A nanobody against a ferredoxin-type protein

How do you grip a surface that mixes oily side chains with acidic groups and exposed backbone? Covering the oily parts releases water, but any polar group buried along the way needs a new partner. That is the problem posed by our target, a 4Fe-4S ferredoxin-type domain-containing protein from Eubacteriales, of which we may have just one domain. Nothing here is measured: every structure and every effect on binding is a prediction.

The target: MQDYIFATITGQVVFDYERCRQCEGKPCVASCPAGVLKLEGDVPVLAMDAEQVRKGKCTECLACELECHFQGAGGLKIELPIPGLDALMGVK

The starting nanobody: QVQLQESGGGLVQAGGSLRLSCAVSGIHGHPDLDYWYRQAPGKQRELVAIININGHSAYADSAKGRFTISRDNTKNTVYLQMDNLKPEDTAVYYCNAHWNHRHYWGQGTQVTVSS

Modelled complex:
Amino acid sequence: MQDYIFATITGQVVFDYERCRQCEGKPCVASCPAGVLKLEGDVPVLAMDAEQVRKGKCTECLACELECHFQGAGGLKIELPIPGLDALMGVK
Amino acid sequence: QVQLQESGGGLVQAGGSLRLSCAVSGIHGHPDLDYWYRQAPGKQRELVAIININGHSAYADSAKGRFTISRDNTKNTVYLQMDNLKPEDTAVYYCNAHWNHRHYWGQGTQVTVSS
Repeated sequence: MQDYIFATITGQVVFDYERCRQCEGKPCVASCPAGVLKLEGDVPVLAMDAEQVRKGKCTECLACELECHFQGAGGLKIELPIPGLDALMGVK
Repeated sequence: QVQLQESGGGLVQAGGSLRLSCAVSGIHGHPDLDYWYRQAPGKQRELVAIININGHSAYADSAKGRFTISRDNTKNTVYLQMDNLKPEDTAVYYCNAHWNHRHYWGQGTQVTVSS
């Protein structure tokens, strides 16, 4: 279930907030080198204007998704135009 | 100009090892994401491994347990250590970097594993 989506230059970031509410630590927030995420209650949200993120504040480095996958509950997915990425990350 | 140069390919017997390198030049800082593809003759490109700026990595099932991706930030160089090589690993290996919202490819390095 997709509860929140924001655009990046080449793709988008998608959150399943049901999974995010089950996530302890929210490692996605601290992992972002550009600081584009913050906590709002039990879920991550943008820490800045969505237009800034769409124009490139998010560098598309996958840090938040990888931390979410390895240390979180898997509620964050990044969709980028990289052939084979979804299969490698186990995303459907 | 951003340039990626692969090296370290060659001919090796099955069971052997190779270490591929990908040197990145022409950027400020480090790539946000580095990854390796491979392409065997007549086949589609296969994503083999990724490593991000935080050092986390992920692997295709065909590479797990045998290949290790790593990065040396002092040299802006990404490595693919390939152990227990098999003939089916024969392919041209390409490094790729994501930096400044663009993807850059190297020219490829040939890996040939003889039985």

Numbering runs sequentially along each chain, without an antibody numbering scheme. Each design is compared with the parent, the best design so far. The residues we change belong to the nanobody, and those they touch belong to the target.

1. We begin in CDR1, with tyrosine in place of both Asp32 and Leu33. The aspartate hydrogen-bonds to Thr59 and lies against Cys61, while the leucine touches Leu62. Predicted recognition of the target is poorer than in the parent, which we keep. No reliable bound arrangement emerges, so we can only suspect that two rings crowd this spot.

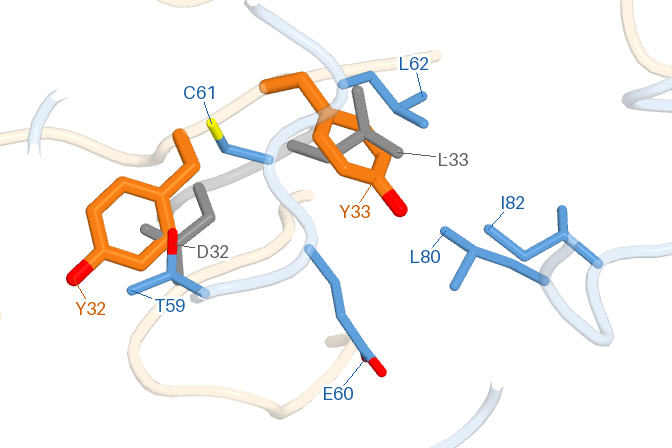
Tyrosine in place of Asp32 and Leu33 near target Thr59, Cys61 and Leu62, with old side chains gray, new ones orange and target residues blue. Throughout, dashed lines are the polar contacts of just the one model drawn; the discussion ignores those that don't recur across predictions.

2. Now take alanine in place of that same Asp32, and proline in place of Ala58, a CDR2 residue touching Leu88. All told, this design is predicted to bind more strongly, and it becomes the parent. Ala32 gives up the hydrogen bond but keeps Cys61, while Pro58 reaches Leu66 and Met89 as well as Leu88. Fuller coverage of these oily helix residues may help, as may shedding a charge.

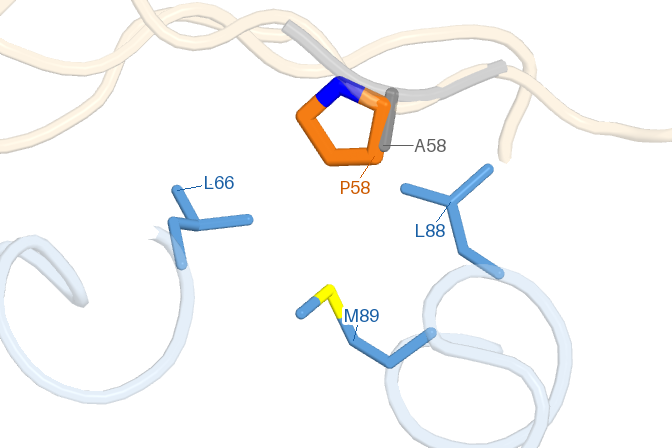
Proline in place of Ala58, with target Leu66, Leu88 and Met89.

3. Next come tryptophan in place of Pro58, on that oily patch, and phenylalanine in place of Tyr59, which grazes Leu88. The modelled complex holds less tightly than the parent's, and we drop both changes. Trp58 meets Ala63, Leu66, Glu67 and Phe70, hydrogen-bonding to Glu67, but leaves Leu88 and Met89. The nanobody's Asn52 and His56 also lose Leu66, suggesting that the bulky ring displaces its neighbors.

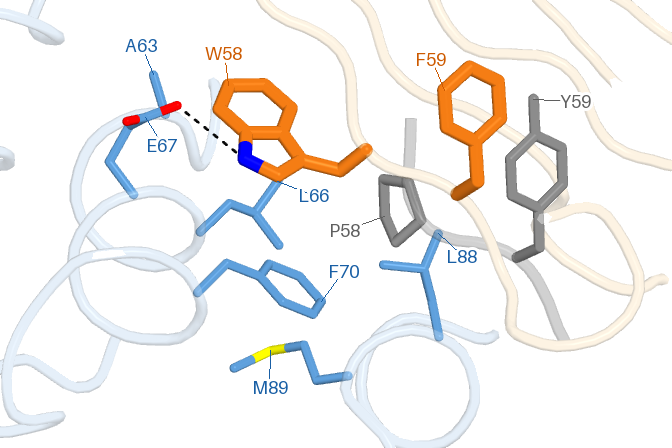
Tryptophan in place of Pro58 and phenylalanine in place of Tyr59, with target Leu66, Glu67, Phe70, Leu88 and Met89.

4. We put alanine in place of Leu33, which touches Cys61 and Leu62, and phenylalanine in place of His101. This CDR3 histidine lies against Ile9, Gly56 and Thr59 and hydrogen-bonds to the Gly56 backbone. Here the pair keeps predicted binding about steady, so the parent stays. Ala33 only brushes Cys61, but the nanobody's Tyr35 picks up Leu62. Phe101 loses the hydrogen bond and adds contact with Glu60. Gains and losses may cancel.

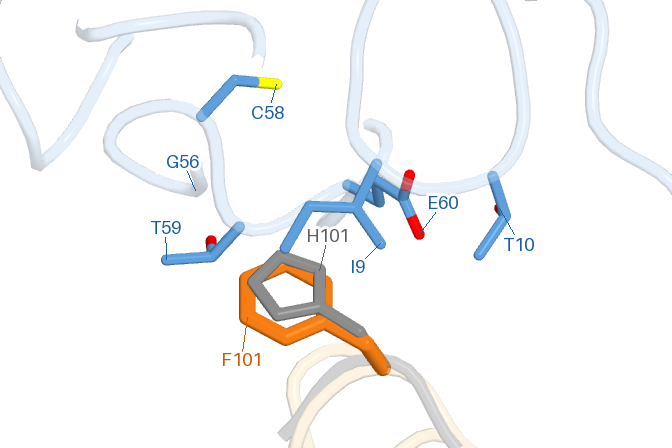
Phenylalanine in place of His101, with target Ile9, Gly56, Thr59 and Glu60.

5. Consider arginine in place of His56, which touches Leu66 and hydrogen-bonds to Glu67, with methionine in place of Pro58, which covers Leu66, Leu88 and Met89. Predicted affinity increases, and both changes carry forward. Arg56 forms a salt bridge with Glu67 and reaches Phe70, while Met58 adds His69 and Phe70 to the proline's contacts. Charge pairing and flexible nonpolar packing could both contribute.

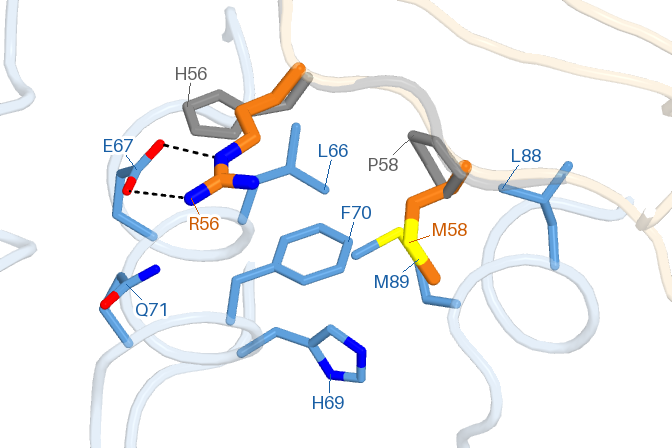
Arginine in place of His56 and methionine in place of Pro58, with target Leu66, Glu67, His69, Phe70, Leu88 and Met89.

6. We try proline in place of Leu33, on Cys61 and Leu62, and serine in place of Asn54, which hydrogen-bonds to the Ser31 backbone. Following these changes, the complex shows impaired predicted binding, and the parent stands. Pro33 loses Leu62, and Ser54 bonds to Glu67 instead. The nanobody's Ala32 loses Cys61, and its Asn52 loses a hydrogen bond to that residue's backbone, so perhaps the loops sit less snugly.

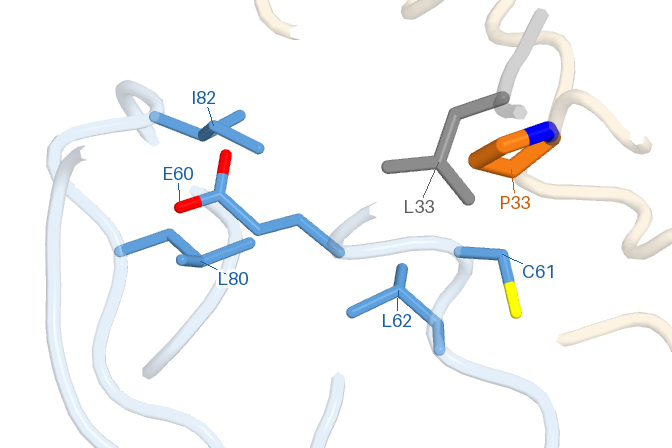
Proline in place of Leu33, with target Cys61 and Leu62.

7. Now we have lysine in place of Leu33, again on Cys61 and Leu62, and glycine in place of Ser57, which skims Phe70. Predicted recognition is far poorer than in the parent, and neither change is kept. The model finds no convincing placement. Burying a charge among nonpolar groups could be costly, and glycine could loosen CDR2.

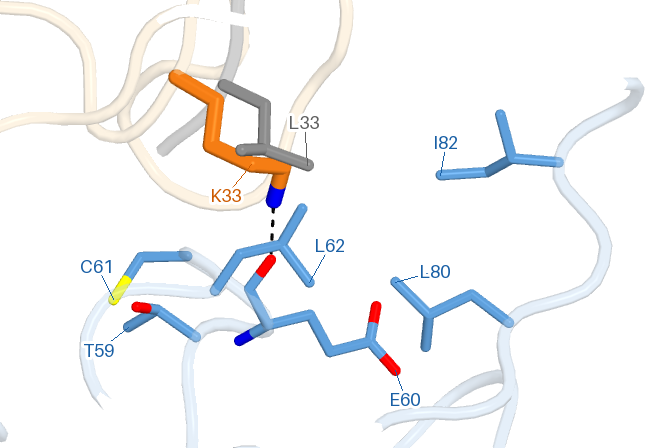
Lysine in place of Leu33, with target Glu60, Cys61, Leu62 and Ile82.

8. Take tyrosine in place of Arg56, the salt-bridge partner of Glu67, and isoleucine in place of His101, which rests on Ile9, Gly56 and Thr59. All told, this design is expected to bind much more weakly, and we discard it. Tyr56 keeps the packing but offers Glu67 only a neutral hydrogen bond, and Ile101 leaves Gly56. The nanobody's Asn52 and Asn54 lose their bonds to target backbone. Weakened polar anchoring is a plausible explanation.

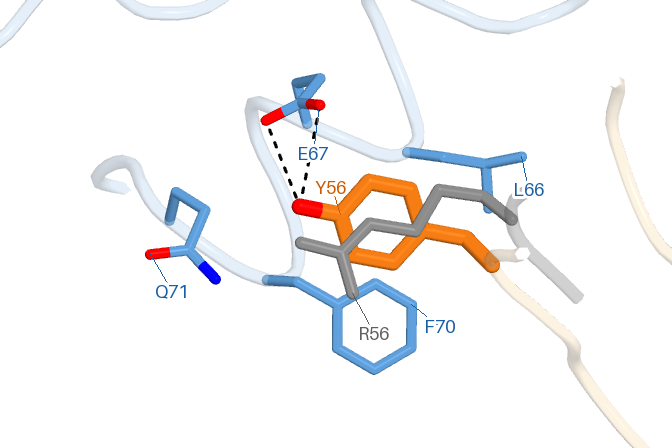
Tyrosine in place of Arg56, with target Leu66, Glu67 and Phe70.

9. Next is phenylalanine in place of both Tyr35, which lies against Ile82, and Tyr59, at the fringe of Leu88. The modelled complex holds more tightly than the parent's, giving us a new parent. Both rings keep their former contacts after losing their hydroxyls, so the contacts do not explain the gain.

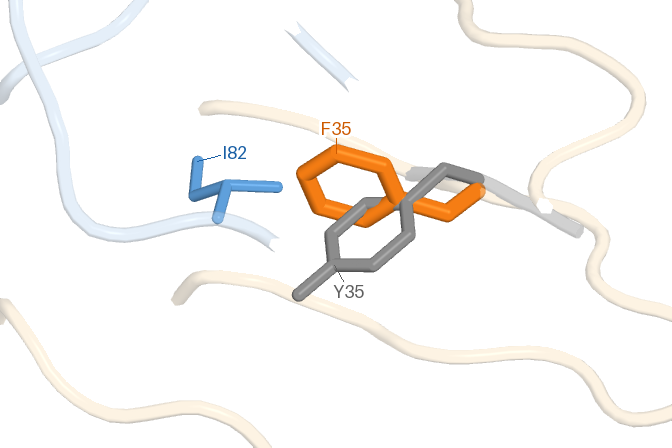
Phenylalanine in place of Tyr35, with target Ile82.

10. We put tyrosine back in place of Phe35, on Ile82, and glutamine in place of Phe59, which grazes Leu88. Here the pair lowers predicted binding, and the parent stays. Both positions touch what they did before. Elsewhere, the nanobody's Arg56 loses packing against Glu67 and its His98 gains packing against Glu60, which leaves the cause unclear.

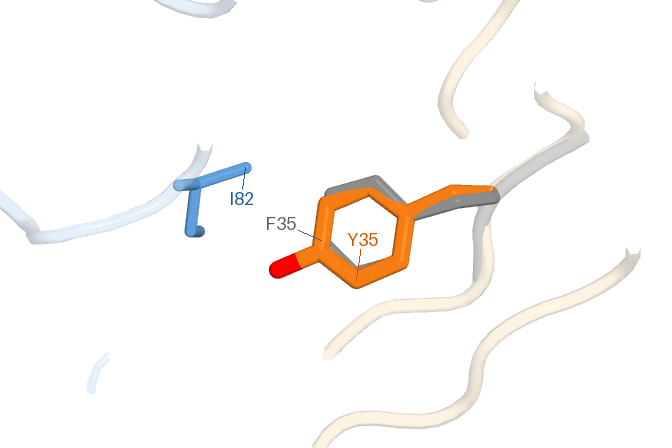
Tyrosine in place of Phe35, with target Ile82.

11. Consider phenylalanine in place of both Asn54, bonded to the Ser31 backbone, and Met58, on the oily helix patch. Predicted affinity decreases, so neither change survives. Phe54 trades the hydrogen bond for contact with Pro33 and Ala63. Phe58 covers much the same surface as methionine, but the nanobody's Ile53 loses Cys61. The missing bond or the stiffer rings may be responsible.

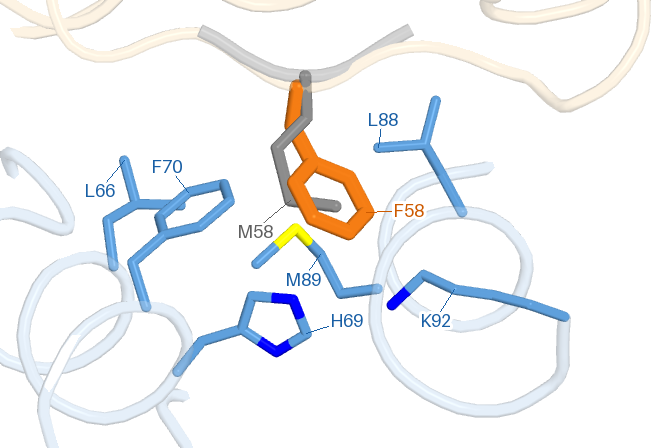
Phenylalanine in place of Met58, with target Leu66, His69, Phe70, Leu88 and Met89.

12. Now try tryptophan in place of Leu33, on Cys61 and Leu62, with glutamine in place of Phe59, beside Leu88. Following these changes, predicted binding is severely impaired, and we keep the parent. No dependable complex emerges. As with tyrosine earlier, position 33 may lack room for a ring, although the glutamine could share the blame.

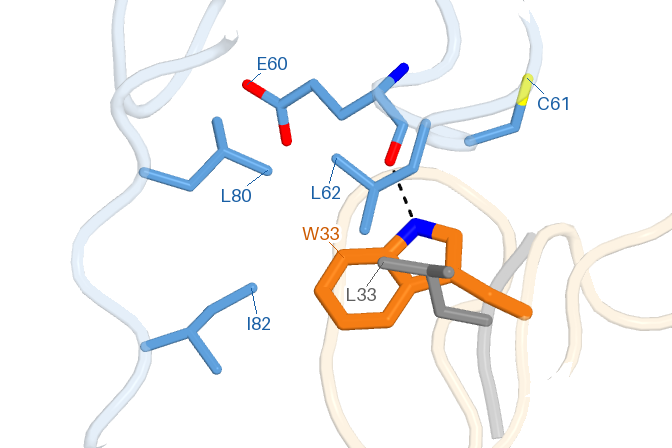
Tryptophan in place of Leu33, with target Cys61, Leu62, Leu80 and Ile82.

13. We put tyrosine in place of both Ile50, which touches Leu88, and His101, which lies on Ile9, Gly56 and Thr59. Predicted recognition is poorer than in the parent, and we move on without them. Tyr50 adds Leu62, Leu66 and Leu85, while Tyr101 preserves the histidine's hydrogen bond to the Gly56 backbone and adds Glu60. These broader contacts do not explain the loss, though burying a hydroxyl among leucines might.

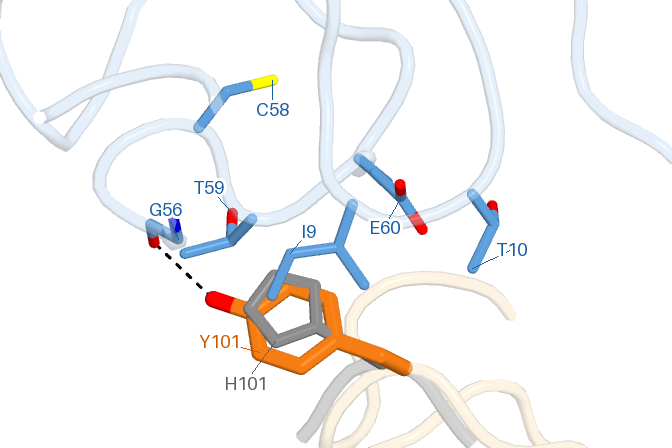
Tyrosine in place of His101, with target Ile9, Gly56, Thr59 and Glu60.

14. Take valine in place of Leu33, on Cys61 and Leu62, and tyrosine in place of His98, a CDR3 residue hydrogen-bonded to Glu60. All told, this design is predicted to bind more strongly, and it becomes the parent. Both new residues keep those partners. Valine may fit more compactly, or tyrosine may meet the carboxylate at a better angle, but the contacts cannot tell us.

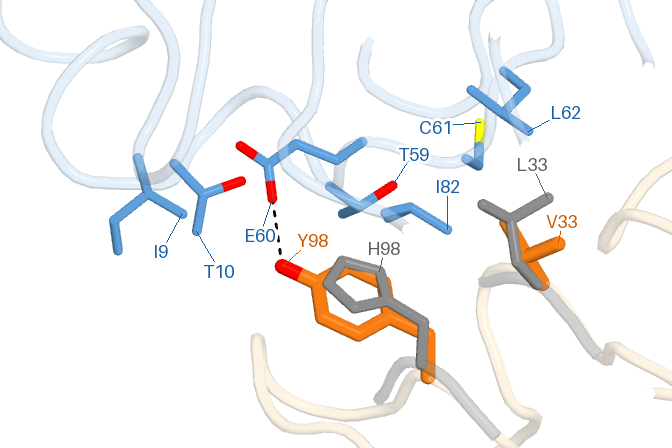
Valine in place of Leu33 and tyrosine in place of His98, with target Glu60, Cys61 and Leu62.

15. Next come valine in place of Ile50, on Leu88, and tyrosine in place of Met58, on Leu66, His69, Phe70, Leu88 and Met89. The modelled complex holds far less tightly than the parent's, and both changes go. Each new residue retains the old partners, so the contacts give no clear reason. Still, every aromatic tried at position 58 accompanies a loss, hinting that rigid rings fit poorly there.

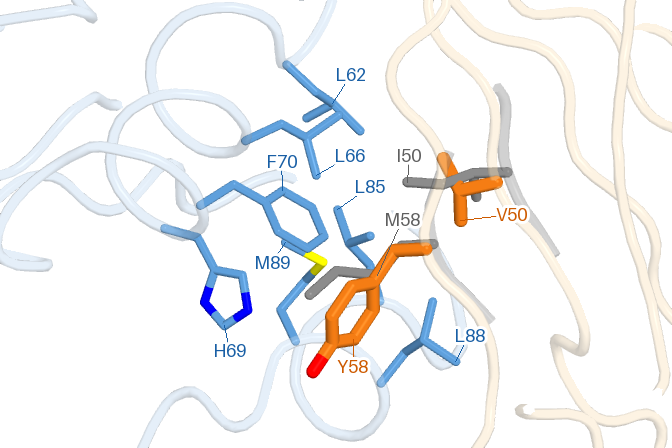
Valine in place of Ile50 and tyrosine in place of Met58, with target Leu66, His69, Phe70, Leu88 and Met89.

16. We try alanine in place of Phe35, on Ile82, and serine in place of Arg56, which pairs with Glu67 and lies along Leu66 and Phe70. Here the changes sharply lower predicted binding, and the parent stands. Ala35 has no lasting target contact, Ser56 scarcely reaches Leu66 and Glu67, and the nanobody's His101 lets go of Gly56. New hydrogen bonds from CDR3 to target Thr10 and Glu60 apparently cannot repay the lost packing and salt bridge.

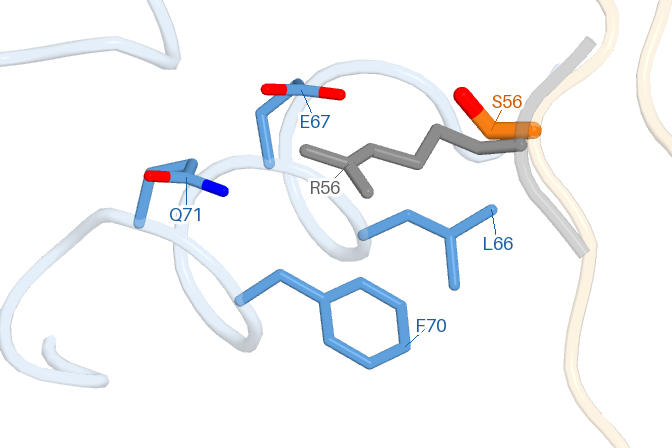
Serine in place of Arg56, with target Leu66, Glu67 and Phe70.

17. Consider tyrosine in place of Asn52 and glycine in place of Asn54. These asparagines hydrogen-bond to the backbones of Cys61 and Ser31, respectively, and Asn52 also touches Leu66. Predicted affinity decreases greatly, and we retain the parent. With no credible bound structure to inspect, we can only infer that the small amides help seat CDR2.

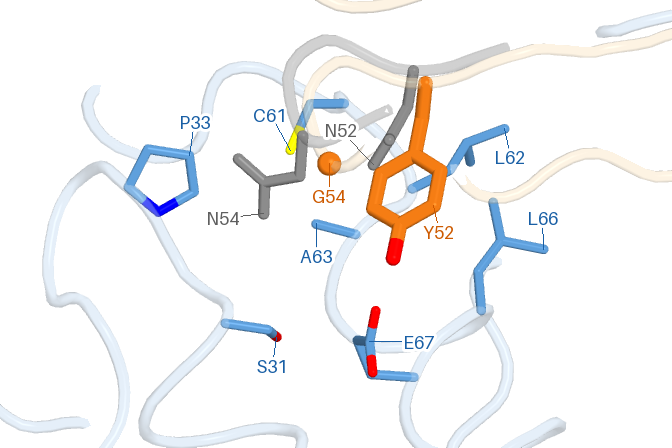
Tyrosine in place of Asn52 and glycine in place of Asn54, with target Ser31, Cys61 and Leu66.

18. Now we have isoleucine in place of Val33, on Cys61 and Leu62, and tyrosine in place of Phe35, on Ile82. Following these changes, the complex shows improved predicted binding, and we keep both. Their partners are unchanged. The nanobody's Leu47 gains Leu85, while its His101 loses Thr59 and its His103 loses Ile82. Isoleucine's extra carbon may fill the space better, though we cannot separate the two changes.

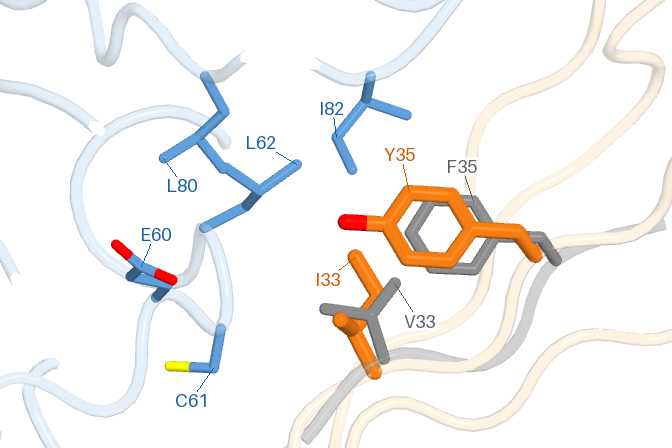
Isoleucine in place of Val33 and tyrosine in place of Phe35, with target Cys61, Leu62 and Ile82.

That last design is the best overall, with a confidently modelled interface and far better predicted binding than the start. It carries Ala32, Ile33, Arg56, Met58, Phe59 and Tyr98, with the original tyrosine restored at position 35.

Its sequence: QVQLQESGGGLVQAGGSLRLSCAVSGIHGHPAIDYWYRQAPGKQRELVAIININGRSMFADSAKGRFTISRDNTKNTVYLQMDNLKPEDTAVYYCNAYWNHRHYWGQGTQVTVSS

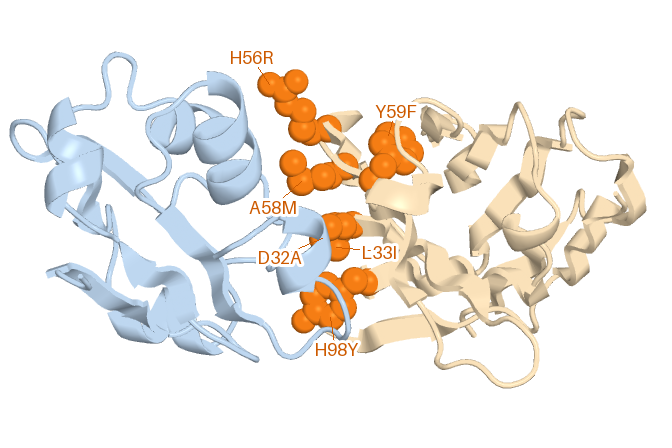
The whole final complex, with the target pale blue, the nanobody pale orange and side chains that differ from the start as orange spheres.

So what does this target want? Since the changes come in pairs, individual preferences remain inferences. For packing, the predictions favor a small alanine at nanobody position 32 and a branched aliphatic residue at 33, against target Cys61 and Leu62. They favor tyrosine or phenylalanine at 35, over target Ile82, and flexible methionine at 58, across the target's oily helices. The nanobody's Leu47 and Ile50 help cover target Leu88.

For polar contacts, they favor arginine at nanobody position 56 opposite target Glu67, and tyrosine at 98 opposite target Glu60. They also favor keeping the nanobody's Asn52, Asn54 and His101, which bond to target backbone, as does its untested Tyr37.

The predictions argue against aromatics, lysine or proline at nanobody position 33, aromatics at 58, glutamine at 59, and shrinking 35 and 56 together. They favor side chains that fit the space and preserve the polar anchors, even over larger ones that touch more of the target.